# Substitutions in an antibody Fv directed against a YlxR domain protein

The target was a YlxR domain-containing protein from Synergistales. Its site combined helical surfaces, one rich in acidic residues, with a short strand and adjoining loops.

Target sequence: MMTKRRPRTCVACKTEKPKKELIRVVRSPEGHVYVDPTGKGQGRGAYVCSDQNCIEQAKKKDILSKALRTKVPAEIYEDLSQKLGESGNAGQ

Starting Fv: VH: QVQLVQSGAEVKKPGASVKVSCKASGRSVDFSIFHWVRQAPGQGLEWMGYIFLGNDQIKYNEKFKGKATMTSDTSASTAYMELSSLRSDDTAVYYCARLDLLSGSYTYWGQGTTVTVSS VL: DIVMTQSPSTLSASVGDRVTITCKASQSVNNYLAWYQQKPGKAPKLLISDASSLASGVPSRFSGSGSGTEFTLTISSLQPDDFATYFCQQYKDLPRTFGQGTKLEIK

Predicted starting complex, target first:
């Protein structure tokens, strides 16, 4: 029986995890890059662990820009860091 | 086309506070990042921080923590910055700026708000 | 903080000259570098983003190059309208930081 809540792979550490342990970043069809806590935002998405080391690695290697095929400004990585722990709350 | 319109010039005495506004004219400010940049007389540009409209994420340059307070009114497409306990070295032009969606550079700038702090 | 250092601080040149302004970063900013023009009493105006991408409406005599830690802004044939101060800005990391500025004076 297939689950409707498939795990996703963190773009930084390449580990497959349940979505509640990940934070989604999306590039909307209009070109907006934002942190998407609902997971329902339209557009191209990428996932990063809710973990400071993965966020720092993604920023250092510019991984989200490659994954989203657009420039991801430093403010998005800062938003990710400030949202640490909030992705677990979506599972309540 | 987006335009950023700031509140008018202010003259203040030391110890007072001032609140500068920056209103975006345009359709949507969802996911907008409003930055504040100051320029003291005859000096360069200095980044003060930003606020995301819609998600209330704020980041201050550490130099301005305790001096500046950034707020917003998303329904009015307006960002605010309050400067407290003004000193003469807070005399500057304060700009708001908004990121371009695709580059992270400041395509849109307000006209600036001159704050003068004098006895 | 990433320190951005511009040179020269002041540059005098004549109409028609080719001028070059440099910007050095204290650590790599990849291509996350913008150039702004500011005229007296006015807000800065974006000229170049991503080190080399010309902003909409900016004349083609402006160009940018470089990556990593060294960047240049070039004006291929200086016009009277180009009298201004020029700033670089990095946006690879927070705080965003500007160079100290280069004042371009027309002889």
């Amino acid at each position: 029986m297939m689950t409707k809540r498939r795990p996703r792979t963190c773009v930084a550490c390449k580990t497959e995890k349940p979505k509640k342990e990940l934070i989604r970043v999306v590039r909307s069809p209009e070109g907006h890059v934002y942190v998407d806590p609902t997971g329902k935002g339209q557009g191209r998405g990428a996932y990063v662990c809710s973990d400071q080391n993965c966020i720092e690695q993604a920023k250092k290697k510019d991984i989200l820009s490659k994954a989203l095929r657009t420039k991801v400004p430093a403010e998005i990585y800062e938003d990710l860091s400030q949202k640490l722990g909030e992705s677990g709350n979506a599972g309540q | 086309q987006v335009q950023l319109v700031q509140s008018g010039a202010e003259v203040k005495k030391p110890g007072a506070s001032v609140k500068v506004s920056c209103k975006a004219s345009g359709r949507s400010v969802d996911f907008s990042i409003f930055h504040w940049v100051r320029q003291a007389p005859g000096q360069g540009l200095e980044w003060m921080g930003y606020i995301f409209l819609g998600n209330d994420q704020i980041k201050y340059n550490e130099k301005f923590k305790g001096k500046a307070t950034m707020t917003s009114d998303t329904s009015a497409s307006t960002a605010y910055m309050e400067l407290s306990s003004l000193r003469s070295d807070d005399t500057a032009v304060y700009y708001c700026a908004r990121l371009d969606l695709l580059s992270g550079s400041y395509t849109y700038w307000g006209q600036g708000t001159t704050v003068t702090v004098s006895s | 903080d990433i320190v951005m250092t511009q040179s020269p601080s002041t540059l005098s040149a004549s109409v028609g000259d080719r001028v070059t302004i440099t910007c050095k970063a204290s650590q790599s900013v990849n291509n996350y570098l913008a150039w702004y023009q500011q005229k007296p009493g006015k807000a800065p105006k974006l000229l170049i983003s991503d080190a080399s991408s010309l902003a909409s409406g900016v004349p083609s005599r402006f160009s940018g190059s470089g990556s990593g830690t060294e960047f240049t802004l070039t004006i291929s044939s200086l016009q009277p309208d180009d009298f201004a101060t020029y700033f670089c800005q990095q946006y690879k990391d927070l705080p965003r930081t500007f160079g100290q500025g280069t004042k371009l004076e027309i002889k």

All structures and binding effects described here were computed, not measured. Numbering is sequential along each chain and follows no antibody scheme. Binder residues are marked VH or VL, and each mutant was made from, and compared with, the best design so far, termed the working design.

## 1. VL Y32D

In CDR-L1, VL Y32 hydrogen-bonded to target D62 and S65 and lay against K71. The Y32D mutant was expected to bind far more weakly than the working design. It could not be placed reliably on the target, plausibly because aspartate removed the aromatic surface and brought negative charge near target D62.

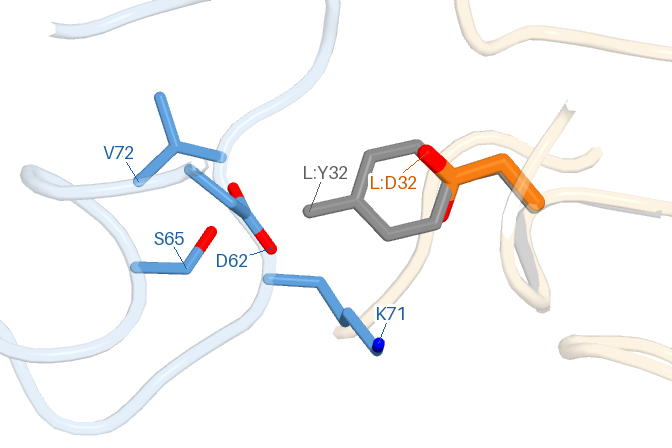
VL Y32D overlaid on the earlier pose, with the old side chain gray, the new one orange and target D62, S65 and K71 blue. Each close-up shows one of several predicted models, with close polar atoms joined by dashes; the text goes by what most predictions agree on, which may be fewer bonds.

## 2. VH D30S/H35N

In CDR-H1, VH D30 grazed target H32, while VH H35 rested on target E75. Introduced together, D30S/H35N were a major setback for predicted binding. No dependable binding geometry emerged. Lost packing on target E75 was a possible cause, although neither substitution was tested alone.

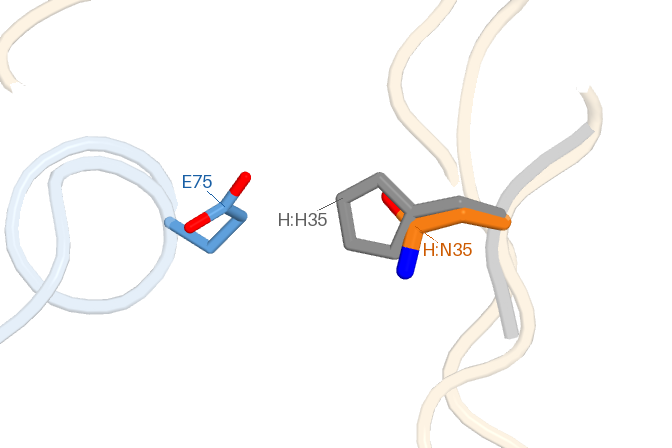
VH H35N overlaid on the earlier pose beside target E75.

## 3. VH L101I and VL Y32I

VH L101 in CDR-H3 packed against target H32, and VL Y32 engaged target D62, S65 and K71. With isoleucine at both positions, the complex was predicted to form less readily. Its arrangement was uncertain. Isoleucine cannot supply the tyrosine's hydrogen bonds, which, as in mutant 1, may have mattered.

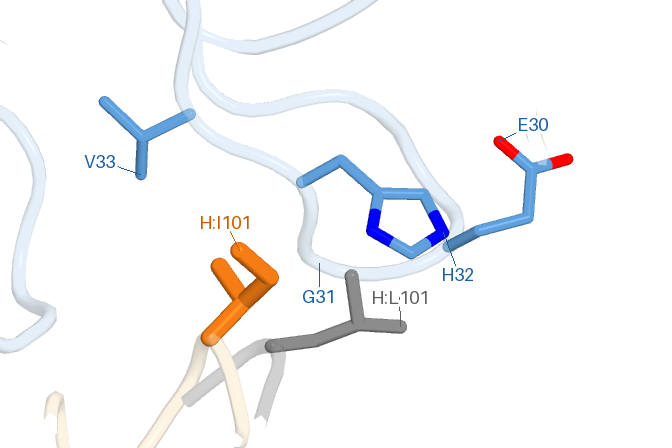
VH L101I with target G31 and H32.

## 4. VH Q57S/I58T

In CDR-H2, VH Q57 lay against target D79 and Q82, and the backbone of VH I58 hydrogen-bonded to target Q82. For Q57S/I58T, binding was expected to be stronger, and this mutant became the working design. VH S57 hydrogen-bonded to target D79 and K83, while VH T58 retained the backbone bond. A short hydroxyl side chain may have suited this charged helix face, though the two contributions were not separated.

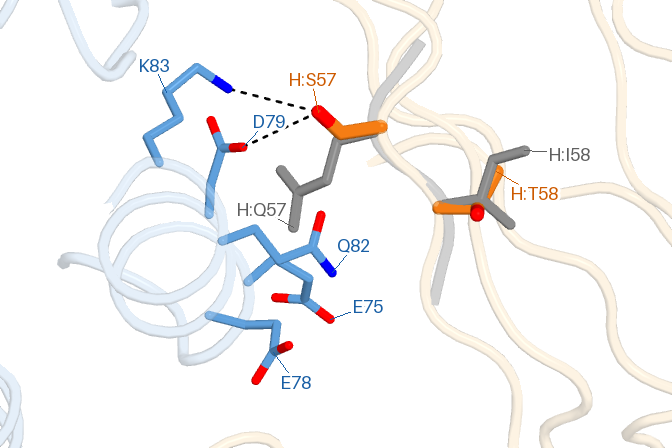
VH Q57S/I58T with target D79, Q82 and K83.

## 5. VH K59Y

VH K59 in CDR-H2 lay along target E78 and formed a salt bridge with it. In this binder, K59Y was a large setback for computed binding. The mutant had no reliable docked position, probably because a neutral, bulky ring could not replace the charge pairing.

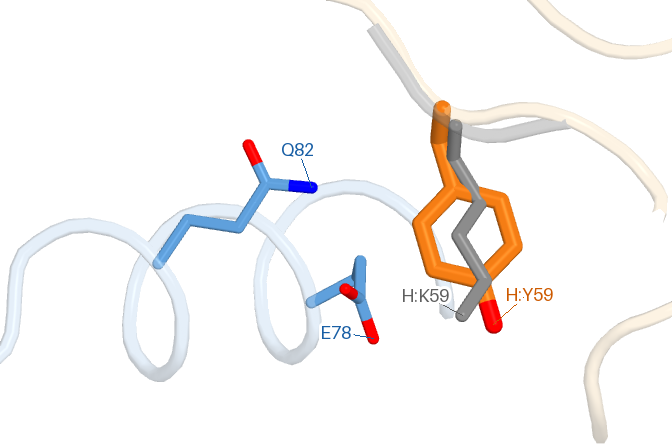
VH K59Y overlaid on the earlier pose near target E78 and Q82.

## 6. VH N55E and VL N31Y

VH N55 in CDR-H2 brushed target D79 and K83, and VL N31 in CDR-L1 hydrogen-bonded to target K71. After both substitutions, the modelled complex formed far less readily. New contacts could not be assigned. Glutamate may have repelled target D79, or tyrosine may have crowded target K71.

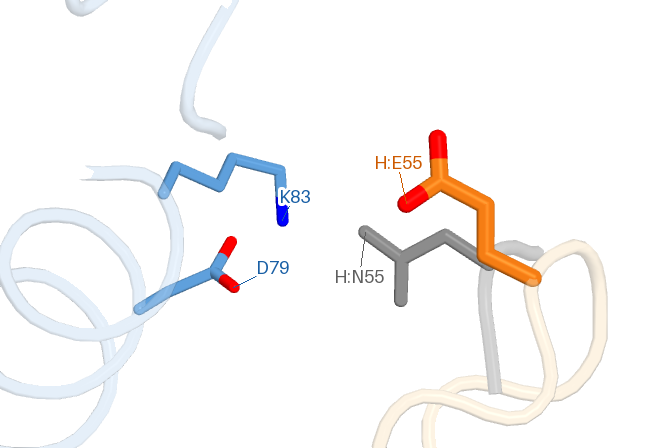
VH N55E overlaid on the earlier pose near target D79 and K83.

## 7. VH S57Y/T58N

VH S57 hydrogen-bonded to target D79 and K83, and VH T58 bound target Q82 through its backbone. Much weaker binding was expected for S57Y/T58N. No trustworthy pose was found. Since a backbone bond needs no particular side chain, the bulk of tyrosine seemed the likelier cause.

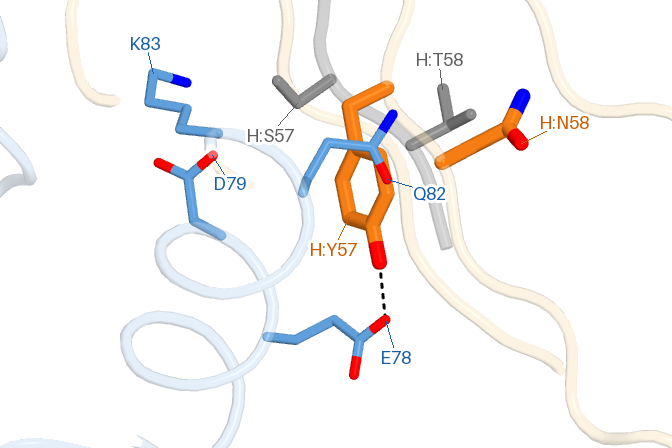
VH S57Y/T58N with target D79, Q82 and K83.

## 8. VL K92L/D93S

In CDR-L3, VL K92 hydrogen-bonded to the backbone of target K59, whose side chain formed a salt bridge with VL D93. K92L/D93S was roughly neutral for predicted binding and was not retained. Both new residues only skimmed target K59, the leucine also grazing target A74. The lost polar contacts apparently contributed little net stability, or their loss was offset.

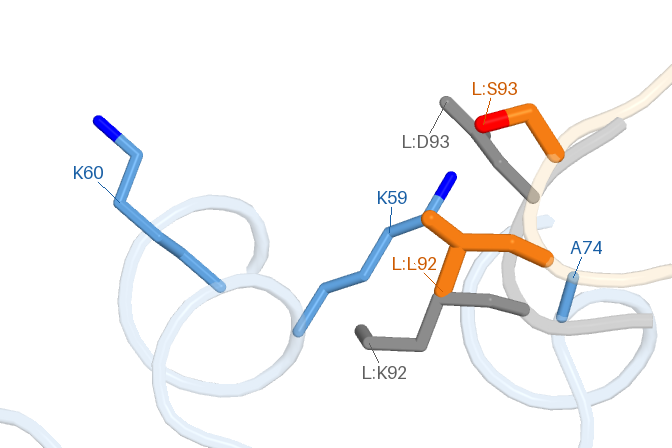
VL K92L/D93S with target K59, K60 and A74.

## 9. VL D50Y/D93N

VL D50 in CDR-L2 sat against target K71, and VL D93 paired with target K59. Upon D50Y/D93N, the complex was computed to form far less readily. Its geometry was unresolved. Because mutant 8 had tolerated losing VL D93, exchanging the acid beside target K71 for a large ring was the more likely explanation.

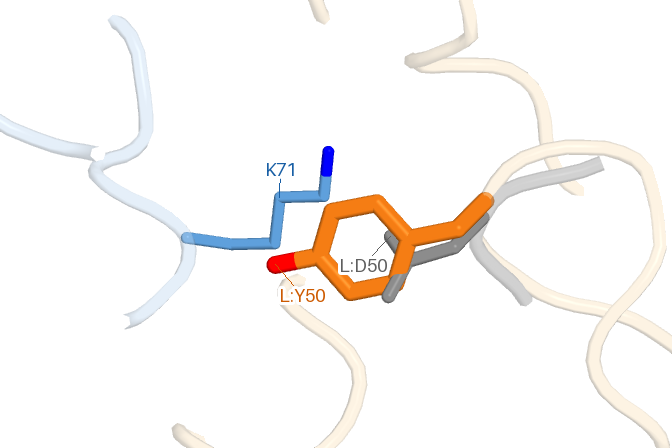
VL D50Y overlaid on the earlier pose beside target K71.

## 10. VH L101T and VL K92R

VH L101 contacted target H32, and VL K92 bonded to the backbone of target K59. This mutant was expected to bind more strongly, and both substitutions were carried forward. VH T101 packed against target G31 as well as H32, whereas VL R92 only brushed target K59, K60 and A74. The smaller threonine may have fitted the strand better, but its effect was not isolated.

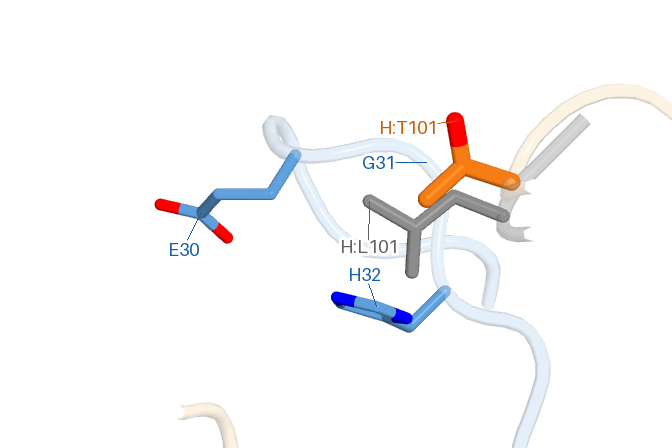
VH L101T with target E30, G31 and H32.

## 11. VH G104P

VH G104 in CDR-H3 made only marginal contact with target K71 and P73. Introduced alone, G104P improved predicted binding and joined the working design. Proline packed against both residues, and VL R92 gained a backbone hydrogen bond to target K59. The ring probably filled space that glycine left empty, and may also have stiffened the loop.

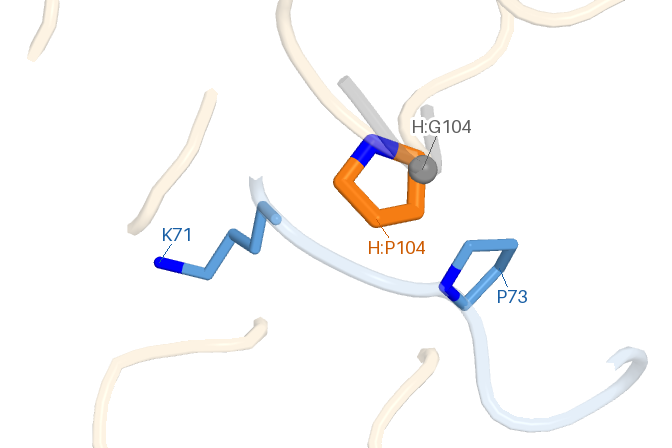
VH G104P with target K71 and P73.

## 12. VH Y50F/T101Y

VH Y50 in CDR-H2 rested on target E75, and VH T101 on target G31 and H32. Upon Y50F/T101Y, the modelled complex formed less readily. VH F50 contacted target E75 and E78, VH Y101 kept only target G31, and the salt bridge from VH K59 to target E78 disappeared. Either lost contact could have accounted for the decline.

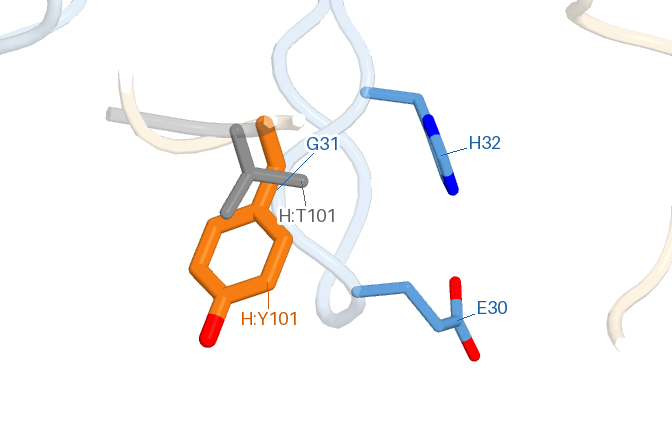
VH T101Y with target E30, G31 and H32.

## 13. VL R92L/R96W

In CDR-L3, VL R92 hydrogen-bonded to the backbone of target K59 and K60, despite lying near the former's positive charge, and VL R96 formed a salt bridge with target E75. For R92L/R96W, far weaker binding was expected. The Fv could not be positioned with confidence. Leucine at VL 92 had been tolerated in mutant 8, which pointed towards the replacement of VL R96.

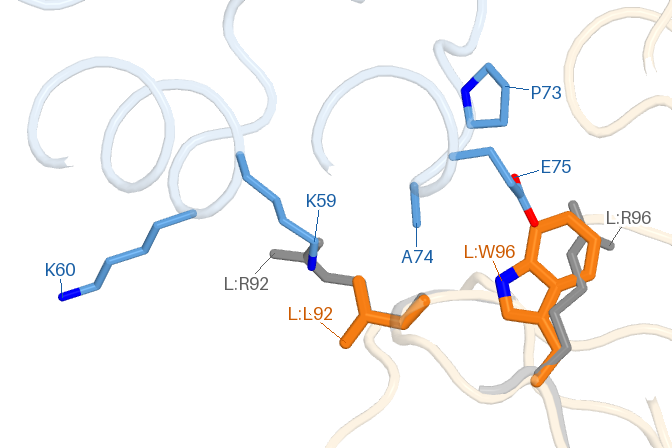
VL R92L/R96W overlaid on the earlier pose near target K59, K60 and E75.

## 14. VH Y50R and VL L94Y

VH Y50 lay against target E75, and VL L94 in CDR-L3 nestled among target A74, E75 and E78. Together the substitutions were a severe setback for computed binding. No reliable complex resulted. Although arginine might seem suited to an acidic patch, either new side chain could have disrupted the close packing there.

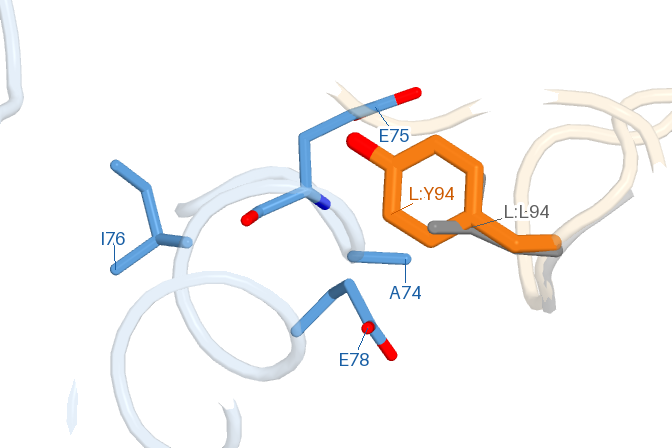
VL L94Y overlaid on the earlier pose near target A74, E75 and E78.

## 15. VH P104W and VL L94Y

VH P104 packed against target K71 and P73, and VL L94 against the start of the adjoining helix. With aromatic residues at both positions, the complex was predicted to form far less readily. Its contacts remained undefined. Both rings may have been too large, although the shared VL L94Y could explain this mutant and the previous one.

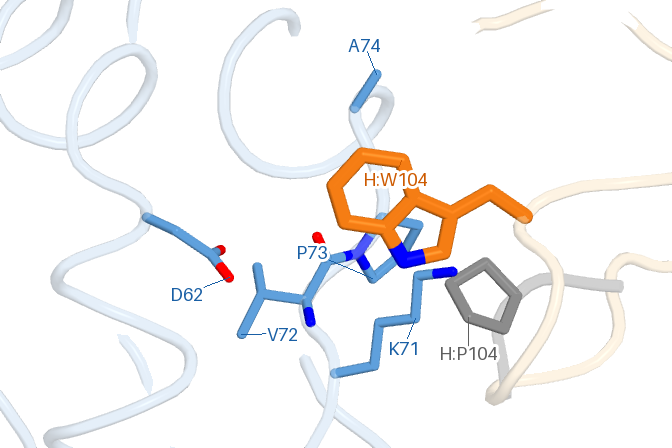
VH P104W with target K71, P73 and A74.

## 16. VH F31L and VL R96F

VH F31 in CDR-H1 lay on target Y34, and VL R96 paired with target E75. The mutant was expected to bind much more weakly. It lacked a credible pose. Removing the charge at VL 96 was again a plausible cause, possibly compounded by lost aromatic packing.

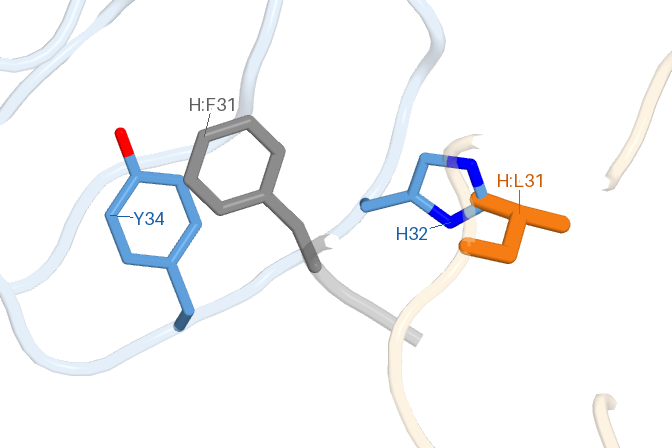
VH F31L overlaid on the earlier pose near target H32 and Y34.

## 17. VH S28Y and VL L94F

The backbone of VH S28 in CDR-H1 hydrogen-bonded to target H32, while VL L94 contacted target A74, E75 and E78. The pair was a large setback for predicted binding. The Fv adopted a different pose, with VH Y28 on target E75 and VL F94 on target E30, suggesting that the original arrangement could not accommodate one or both rings.

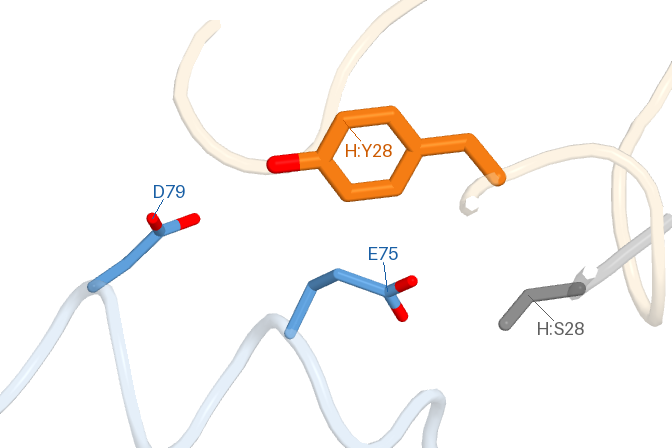
VH S28Y near target E75 and D79, with the earlier binder overlaid.

## 18. VH S32G/R98N

VH S32 in CDR-H1 had no consistent target contact, and VH R98 in CDR-H3 only grazed target H32. Upon S32G/R98N, the modelled complex formed about as readily, and the working design was kept. Neither new residue engaged the target steadily, consistent with peripheral roles. VL R92 lost its backbone bond to target K59 at little apparent cost.

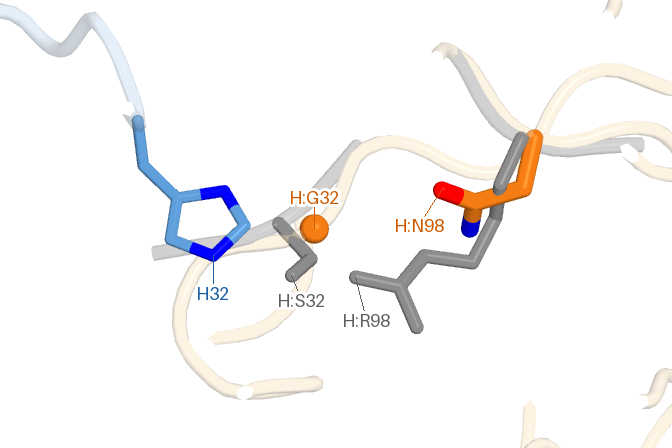
VH S32G/R98N with target H32.

## The resulting design and the preferences of the site

The best design was mutant 11, carrying VH Q57S/I58T/L101T/G104P and VL K92R. Its predicted binding was far better than that of the starting Fv, and its interface was modelled with confidence.

Final Fv: VH: QVQLVQSGAEVKKPGASVKVSCKASGRSVDFSIFHWVRQAPGQGLEWMGYIFLGNDSTKYNEKFKGKATMTSDTSASTAYMELSSLRSDDTAVYYCARLDTLSPSYTYWGQGTTVTVSS VL: DIVMTQSPSTLSASVGDRVTITCKASQSVNNYLAWYQQKPGKAPKLLISDASSLASGVPSRFSGSGSGTEFTLTISSLQPDDFATYFCQQYRDLPRTFGQGTKLEIK

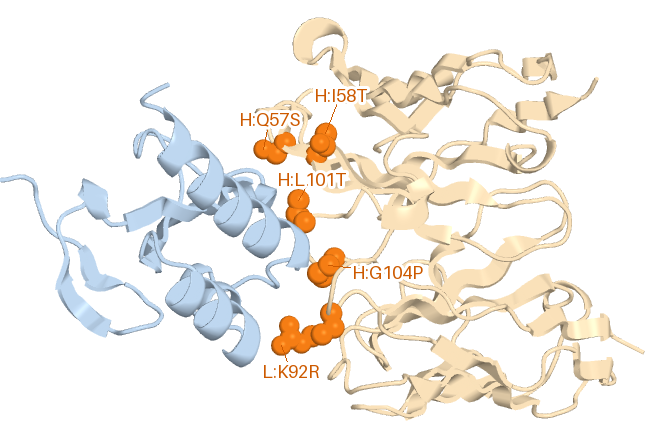
The final complex, with the target pale blue, the binder pale orange and side chains that differ from the start as orange spheres.

The modelled interface centred on the target's acidic helix. The predictions favored positive charges at VL R96 and VH K59, opposite target E75 and E78 respectively, with VH I33, H35, Y50 and F52 and the aliphatic VL L94 packed around target E75. Further along, they favored small, neutral hydrogen-bonding residues, VH N55 and S57, facing target D79.

At the target's K71–P73 loop, the preferred residues were proline at VH 104 and, around the lysine, the polar VL N31, aromatic VL Y32 and acidic VL D50. On the strand, the best design placed a compact threonine at VH 101 against target G31 and H32, and phenylalanine at VH 31 against target Y34. VL 92 and 93 and VH 32 and 98 appeared more permissive.

The predictions argued most directly against an acid at VL 32 and tyrosine at VH 59. On the less certain evidence of paired substitutions, they also disfavored replacing VL R96 and introducing large aromatic rings at VL 50, VL 94, VH 57 or VH 104.